# Designing a nanobody against a ribonuclease regulator domain

The target was a Regulator of ribonuclease activity B domain-containing protein from Betaproteobacteria.

Target sequence: MHRSGDDLTVKRDMDFAFLFPEEGRARAFERKAAAMGYEVDVSWFKEKRAWDVQCTIELVPTHVNVTRIEGELSAVAATEGGRPDGWGCVAQ

Starting nanobody, numbered sequentially along the chain: QVQLVESGGGLVQAGGSLRLSCAASGFDFSRYKMYWYRQAPGKEREWVAAISRSGTKTRYADSVKGRFTISRDNAKNTVYLQMNSLKPEDTAVYYCNVMIHQGGSGFLYYWGQGTQVTVSA

Here is the predicted structure of the unmutated complex.
Amino acid sequence: MHRSGDDLTVKRDMDFAFLFPEEGRARAFERKAAAMGYEVDVSWFKEKRAWDVQCTIELVPTHVNVTRIEGELSAVAATEGGRPDGWGCVAQ
Amino acid sequence: QVQLVESGGGLVQAGGSLRLSCAASGFDFSRYKMYWYRQAPGKEREWVAAISRSGTKTRYADSVKGRFTISRDNAKNTVYLQMNSLKPEDTAVYYCNVMIHQGGSGFLYYWGQGTQVTVSA
Repeated sequence: MHRSGDDLTVKRDMDFAFLFPEEGRARAFERKAAAMGYEVDVSWFKEKRAWDVQCTIELVPTHVNVTRIEGELSAVAATEGGRPDGWGCVAQ
Repeated sequence: QVQLVESGGGLVQAGGSLRLSCAASGFDFSRYKMYWYRQAPGKEREWVAAISRSGTKTRYADSVKGRFTISRDNAKNTVYLQMNSLKPEDTAVYYCNVMIHQGGSGFLYYWGQGTQVTVSA
């Protein structure tokens, strides 16, 4: 369960990033993603000139889980003009 | 270049307290969640605590809940771990960690060198 190597069968924080052109739209997405059960953080991403919204959930990082979550969040982000900007998880 | 430098470790008696610091540089610190991990001799590295970018949301491993507090000061580019009611099983090297967007849509992981915490009975 808890190993020093990278054991991808163990739950960990999974982060999914989305970029928005305006703060108001990012905040609208934040509220929707929070209602879906994600921990959500919004910040200005200066280098990309966009509002960066990172959605976090503790989950086993399987291909199925990642694909499902990215698809669900991307559909919601699109309603607010957002686009996906990748995902990641902390290595164990 | 990204650097994470932990400090504040040491030898302490059981029941005592320590405050760890992790000084961060080379990236826009306030845009990223920060993590503490630890690794005891002969054991796997384990997650200890996490803090959101703004510092308003925190999470803890069950083994440390109620005893450890993670915090951050974005003006100083520093994350802290206040460790109270320390136990011998808390003896470990403590690491801070960040996952950063760099180039394209990918993430890169960075670790500090660690700081030793030793809790004597």

All structures and binding outcomes here were predicted by computer, not measured.

## Design 1: R31S/Y35V/S52T/N97Y

The binder's Arg31 formed a salt bridge with target Asp52, and its Tyr35 hydrogen-bonded to target Asp13. Binder Ser52 and Asn97 only grazed the surface. Judged against the baseline, initially the starting nanobody, R31S/Y35V/S52T/N97Y conferred diminished predicted binding. No reliable binding pose emerged. Losing the partners of both aspartates may have hurt, though the swaps could not be judged separately.

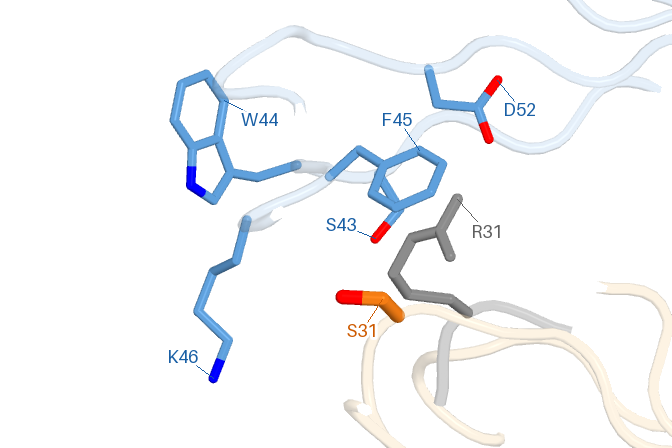
R31S near target Trp44, Phe45 and Asp52, with the old side chain gray, the new one orange and target residues blue. The close-ups each come from a single predicted structure, whose polar contacts are dashed; the text counts only contacts that most of the models share.

## Design 2: Q102F

Gln102, in the binder's CDR3 loop, had no consistent contact with the target. Carrying Q102F, the nanobody was predicted to bind about as well as the baseline. Phenylalanine found no lasting partner either, which probably explained the indifference. The swap was not kept.

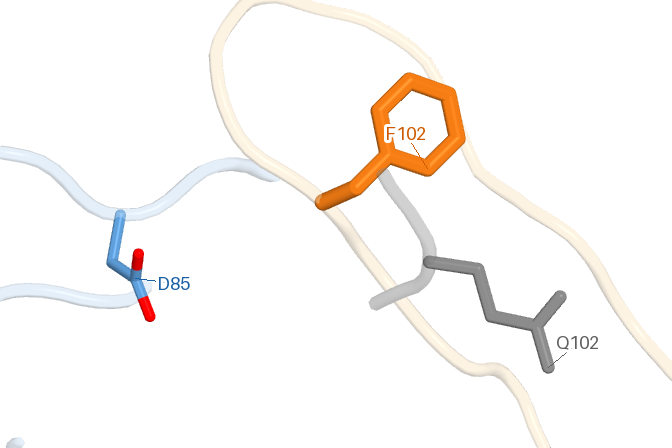
Q102F near target Asp85, with the old binder overlaid on the new pose.

## Design 3: R31K/K33R/R53L/F107R

Binder Arg31 and Arg53 both paired with target Asp52, while binder Lys33 paired with target Asp13 and Asp15. The binder's Phe107 lay on target Gly86, Trp87 and Gly88. According to the structural model, R31K/K33R/R53L/F107R decreased binding and left the docking uncertain. Putting a charge where a ring had rested was one plausible cost among several.

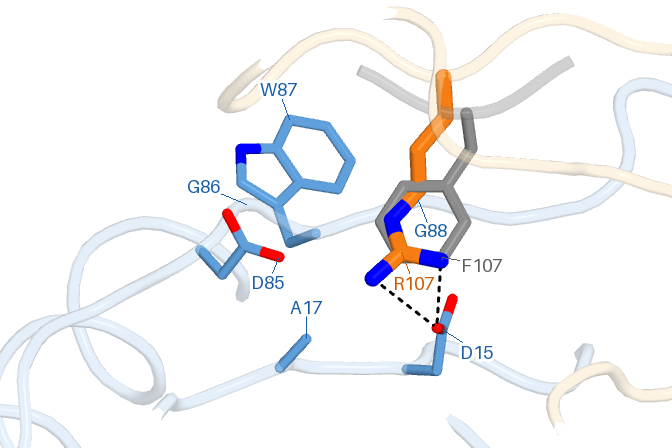
F107R beside target Gly86, Trp87 and Gly88.

## Design 4: R59F/Y109W

In CDR2, binder Arg59 made salt bridges with target Asp13 and Glu39. In CDR3, Tyr109 rested against target Cys89 and Ala91, hydrogen-bonding to the Cys89 backbone. With R59F/Y109W, predicted affinity slipped, and the nanobody could not be placed with confidence. Phenylalanine cannot form salt bridges and tryptophan needs extra room, so either could have contributed.

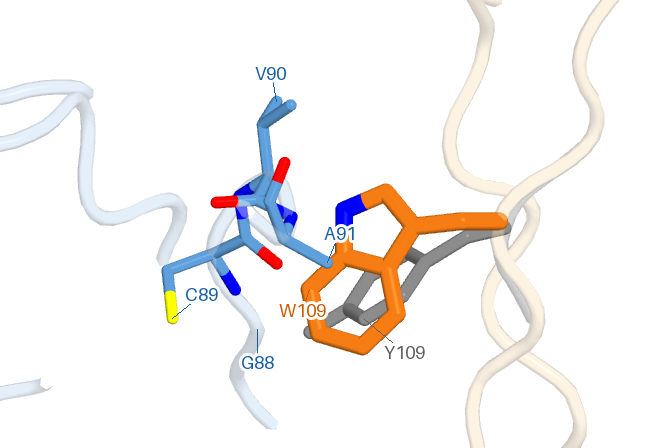
Y109W, overlaid on the earlier pose, near target Cys89, Val90 and Ala91.

## Design 5: Y35D/A50M/R59S/Y109F

Binder Tyr35 and Arg59 both engaged target Asp13, which binder Ala50 just brushed. The binder's Tyr109 held the backbone of target Cys89. Against the baseline, Y35D/A50M/R59S/Y109F gave weaker predicted binding, with no trustworthy pose. Removing a positive charge near target Asp13 while adding a negative one may have turned attraction into repulsion.

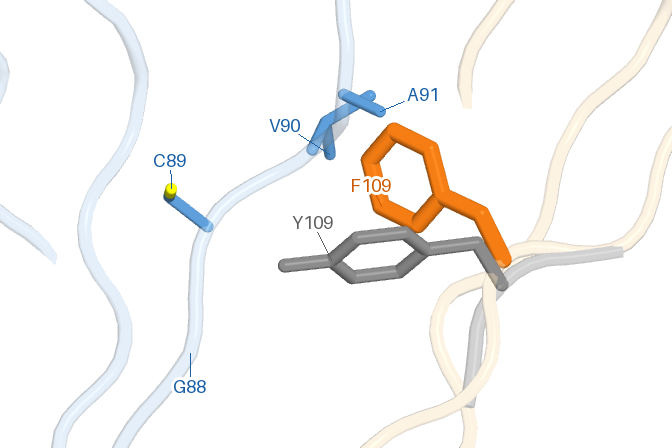
Y109F, overlaid on the earlier pose, beside target Gly88 through Ala91.

## Design 6: Y35Q/S52R/G104Y/F107V

Binder Tyr35 touched target Asp13 and Val90, and binder Phe107 covered target Gly86 through Gly88. The binder's Ser52 and Gly104 made only glancing contact. Carrying Y35Q/S52R/G104Y/F107V, the nanobody was expected to be a weaker binder than the baseline. Its placement was unresolved. Trading away both rings while enlarging small neighbors may have spoiled the fit.

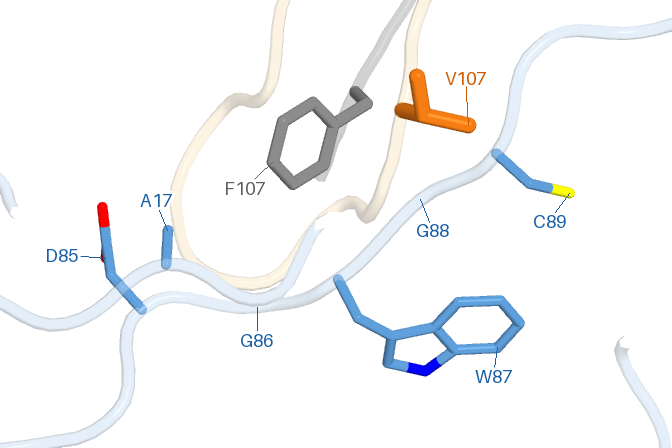
F107V, overlaid on the earlier pose, near target Ala17, Trp87 and Gly88.

## Design 7: Y35E/S52F/S105G/F107Y

Binder Tyr35 hydrogen-bonded to target Asp13, and binder Ser52 skimmed target Glu39 and Asp41. In CDR3, Ser105 and Phe107 lay along the target strand around Trp87. In the model, Y35E/S52F/S105G/F107Y reduced binding and yielded no convincing complex. A glutamate facing target Asp13 was a chemical suspect, though it was not tested alone.

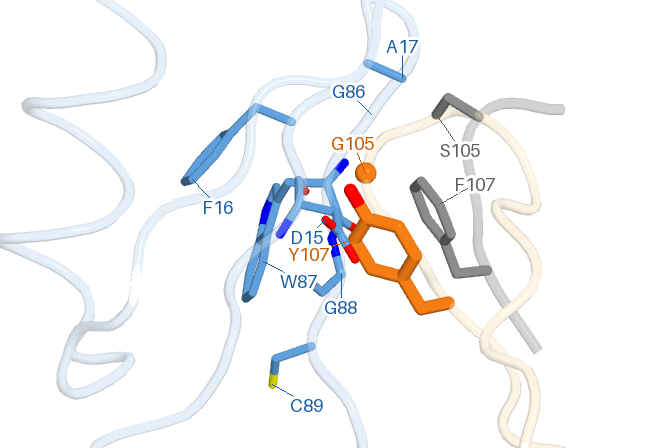
F107Y and S105G, overlaid on the earlier pose, near target Ala17 and Gly86 through Gly88.

## Design 8: K33R/M99N

In CDR1, binder Lys33 paired with target Asp13 and Asp15 and hydrogen-bonded to Thr56. In CDR3, Met99 pressed against target Asp15, Gly88 and Cys89. With K33R/M99N, predicted affinity climbed, and this became the baseline.

The new Arg33 kept the bonds to target Asp15 and Thr56 and also leaned against Thr56, while the new Asn99 made only faint contact. Binder His101 gained contacts with target Ala17 and Asp52, although binder Arg59 lost target Glu39. The pair may have helped CDR3 settle, but neither swap could take sole credit. K33R had also appeared in design 3, showing how a group's result can say little about one member.

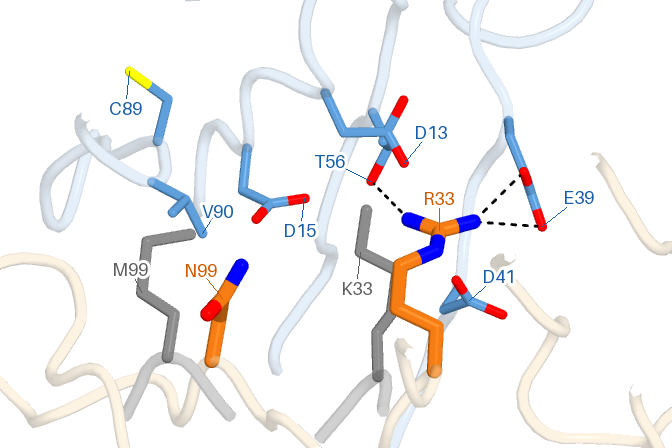
K33R and M99N near target Asp13, Asp15, Thr56 and Val90.

## Design 9: H101K

The binder's His101 nestled against target Ala17 and Phe45 and hydrogen-bonded to Asp52 and Asp85. Judged against the baseline, H101K conferred greatly diminished predicted binding, with no dependable pose. Lysine might seem a natural partner for aspartates, but the site probably relied on histidine's compact ring, which can pack while presenting nitrogens in fixed directions.

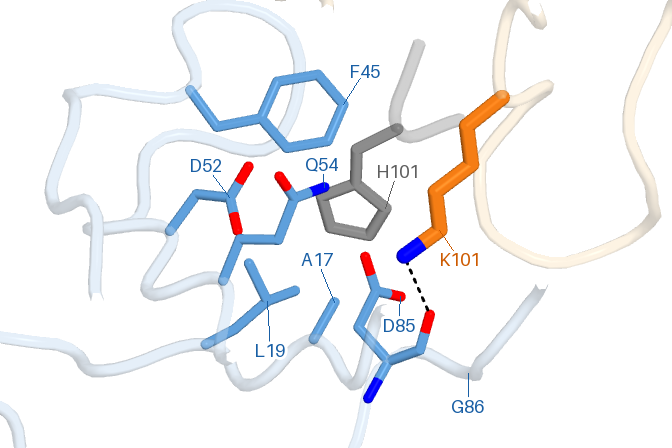
H101K among target Ala17, Phe45, Asp52 and Asp85.

## Design 10: G104D

Gly104 in CDR3 just brushed target Lys48. Carrying G104D, the nanobody was predicted to bind much like the baseline. The aspartate stayed in marginal contact and formed no salt bridge, suggesting that a nearby opposite charge was not enough. Glycine was retained.

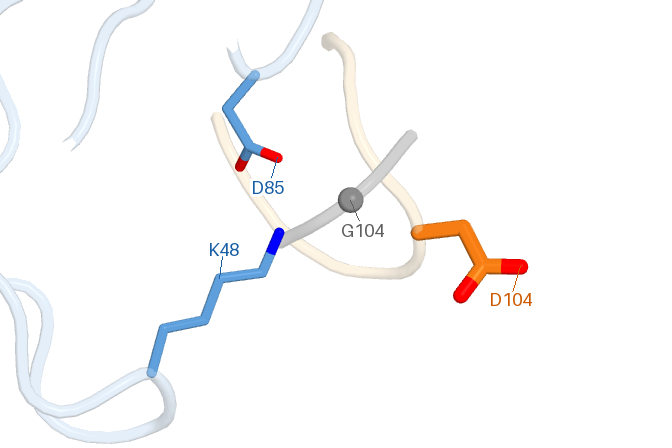
G104D near target Lys48 and Asp85.

## Design 11: Y109R

Binder Tyr109 lay along target Gly88, Cys89 and Val90 and hydrogen-bonded to the Cys89 backbone. According to the model, Y109R sharply decreased binding, leaving no credible docked arrangement. A long, charged side chain probably suited this largely nonpolar stretch poorly.

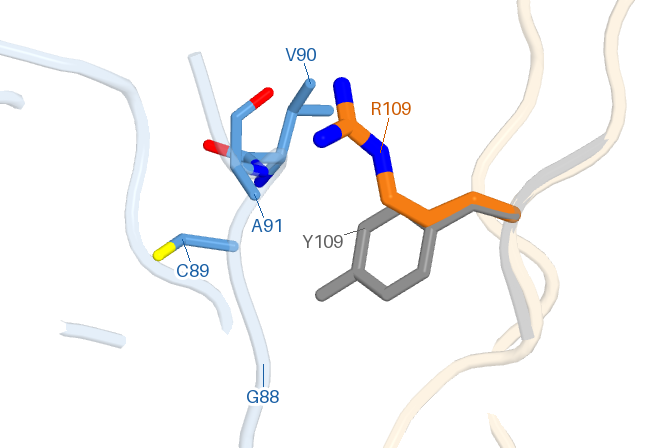
Y109R, overlaid on the earlier pose, beside target Gly88 through Ala91.

## Design 12: R31V/N99R/H101Q/G104E

Binder Arg31 and His101 both engaged target Asp52, with His101 also holding target Asp85. The binder's Asn99 and Gly104 touched the target only lightly. With R31V/N99R/H101Q/G104E, predicted affinity fell steeply and the pose became uncertain. Losing the histidine fitted the lesson of design 9, although the other swaps may have added to the damage.

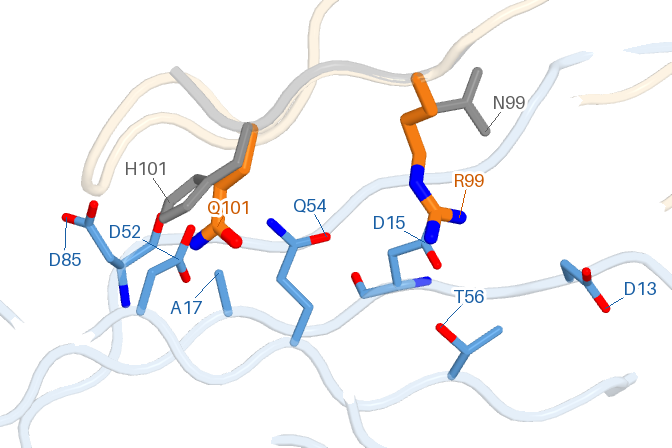
H101Q and N99R, overlaid on the earlier pose, near target Asp15, Asp52 and Asp85.

## Design 13: F107H

Binder Phe107 spread across target Asp15, Ala17, Gln54, Trp87 and Gly88. Compared with the baseline, F107H gave diminished predicted binding. The pose shifted, and of those partners the histidine kept only Trp87 and Gly88. Binder His101 also lost its packing on target Phe45 and its hydrogen bond to Asp52. Despite some new bonds elsewhere, the smaller, more polar ring apparently seated CDR3 less well.

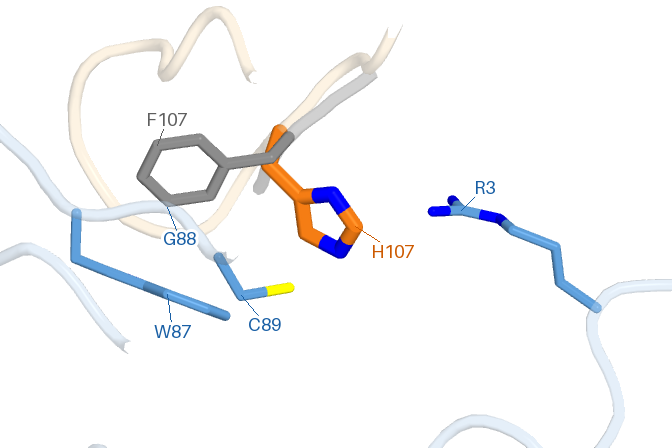
F107H near target Trp87 and Gly88, with the old binder overlaid on the new pose.

## Design 14: Y35H/R59K/G104F/F107S

Binder Tyr35 and Arg59 converged on target Asp13, while binder Gly104 grazed target Lys48. The binder's Phe107 covered the patch around target Ala17 and Trp87. Carrying Y35H/R59K/G104F/F107S, the nanobody was predicted to be a far weaker binder than the baseline. No clear pose was found. Serine could hardly cover the same patch, which probably explained part of the loss.

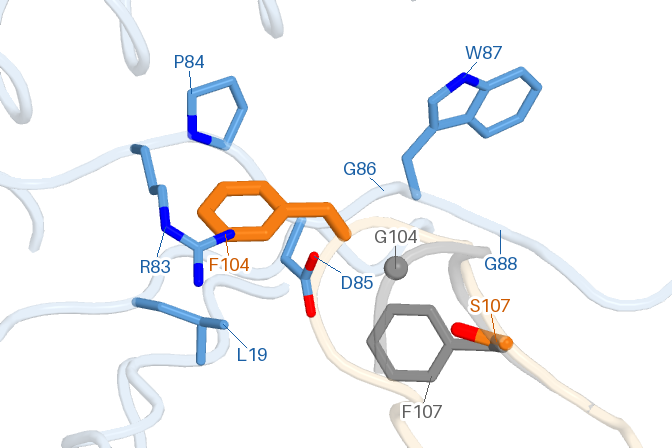
F107S and G104F, overlaid on the earlier pose, near target Asp85 through Gly88.

## Design 15: G103N

Gly103 in CDR3 sat just within reach of target Phe45 and Lys48. In the model, G103N decreased binding. The asparagine did rest against target Lys48, so the contacts did not explain the drop. The loop may have needed glycine's backbone freedom.

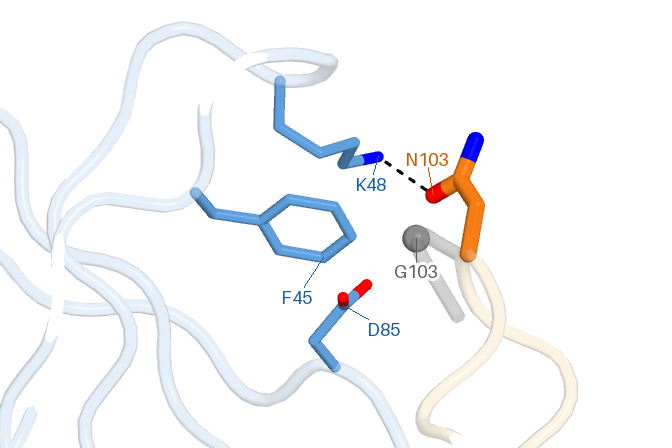
G103N near target Phe45, Lys48 and Asp85.

## Design 16: R53N

In CDR2, binder Arg53 made a salt bridge with target Asp41 and hydrogen-bonded to the backbone of Val42. With R53N, predicted affinity climbed substantially, making this the baseline.

The asparagine still packed against target Asp41 and bonded to the Val42 backbone, and its own backbone now hydrogen-bonded to Asp41. Binder Arg31 regained a bond to the target's Trp44 backbone and binder Arg59 recovered target Glu39. Meanwhile, binder Arg33 lost target Asp15 and binder Tyr37 lost target Val90. A shorter side chain may have let CDR2 sit more snugly against the target strand, outweighing the lost salt bridges.

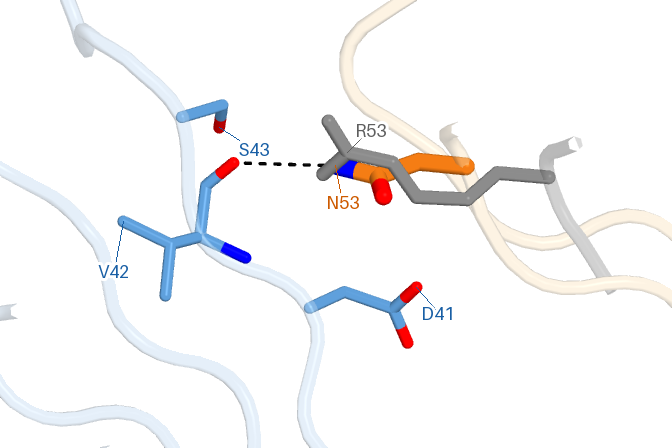
R53N beside target Asp41, Val42 and Ser43.

## Design 17: Y32H/Q102F/G106I/Y109N

Binder Tyr32 leaned on target Gln54, while binder Gln102 and Gly106 had only slight contacts. The binder's Tyr109 touched target Met1, Cys89 and Val90, bonding to the Cys89 backbone. Judged against the baseline, Y32H/Q102F/G106I/Y109N conferred improved predicted binding, and all four swaps were carried forward.

The new Asn109 packed against target Val90 and Ala91 and hydrogen-bonded to the Ala91 backbone, while the other new residues hardly met the target. Binder Arg33 gained a salt bridge with target Asp13 and framework Tyr37 returned to target Val90, though binder Arg31 lost its hydrogen bonds to target Ser43 and Trp44. A compact amide may have suited the target's tail, but its contribution was not isolated.

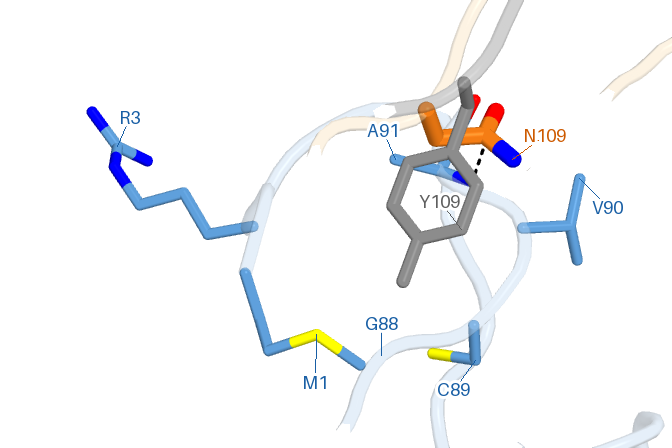
Y109N near target Cys89, Val90 and Ala91.

## Design 18: N53I

Binder Asn53 packed against target Asp41, bonded to it through its own backbone, and hydrogen-bonded to the target's Val42 backbone. Carrying N53I, the nanobody was predicted to bind about as well as the baseline. Isoleucine kept both Asp41 contacts but lost the Val42 bond, and binder Arg33 stopped packing on Asp41. Modest size therefore seemed more important here than polarity. Asparagine was retained.

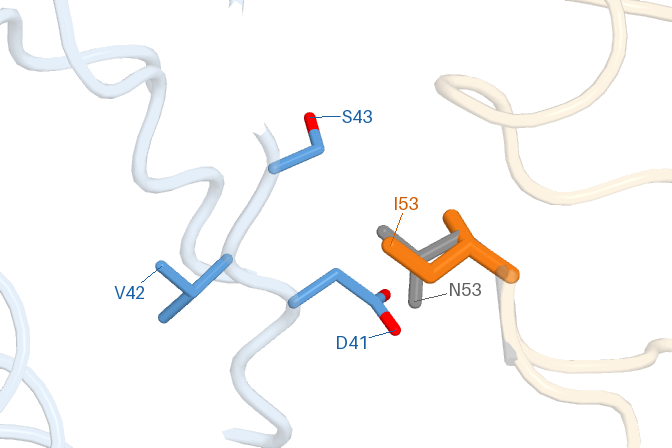
N53I beside target Asp41, Val42 and Ser43.

## What the target wants from a binder

Design 17 was the best overall, with a confidently modelled interface and far stronger predicted binding than the start. It carried Y32H/K33R/R53N/M99N/Q102F/G106I/Y109N.

Final sequence: QVQLVESGGGLVQAGGSLRLSCAASGFDFSRHRMYWYRQAPGKEREWVAAISNSGTKTRYADSVKGRFTISRDNAKNTVYLQMNSLKPEDTAVYYCNVNIHFGGSIFLNYWGQGTQVTVSA

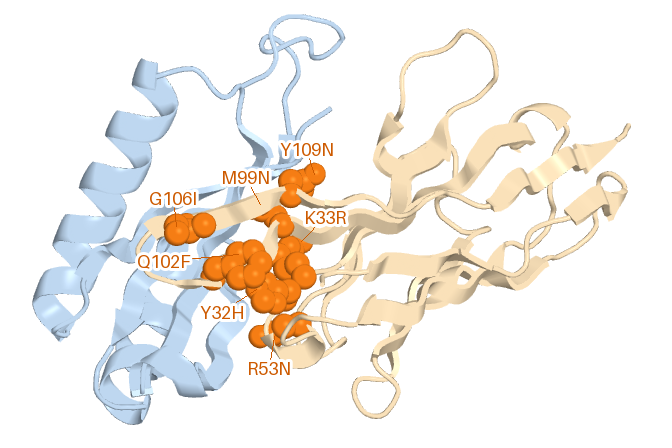
The final complex, with the target pale blue, the binder pale orange and side chains that differ from the start as orange spheres.

The predictions favored a pair of rings in CDR3. Binder His101 packed against target Ala17 and Phe45 while bonding to Asp52 and Asp85, and binder Phe107 covered the patch around target Ala17, Trp87 and Gly88. Replacing either alone lowered predicted binding. Between them, the backbones of binder Gly104 and Ser105 also bonded to target Asp85.

The target's acidic face was best met by positive charges and hydrogen-bond donors. Binder Arg31 paired with target Asp52, binder Arg33 with target Asp13 and Asp41, and binder Asn99 with target Asp15. The binder's Tyr35 and Arg59 also held target Asp13. These positions changed only in groups, so their individual importance remained uncertain.

At binder position 53, the models preferred something smaller than arginine, either asparagine or isoleucine, with the backbone bonding to target Asp41. At binder position 109, neutral asparagine joined framework Trp111 against target Val90 and Ala91, with framework Tyr37 also covering Val90.

In the binder, the predictions argued against lysine at 101, histidine at 107, arginine at 109, asparagine in place of Gly103 and, more tentatively, acidic residues at 35. Above all, they favored a good fit over simply adding charge opposite the target's acidic residues.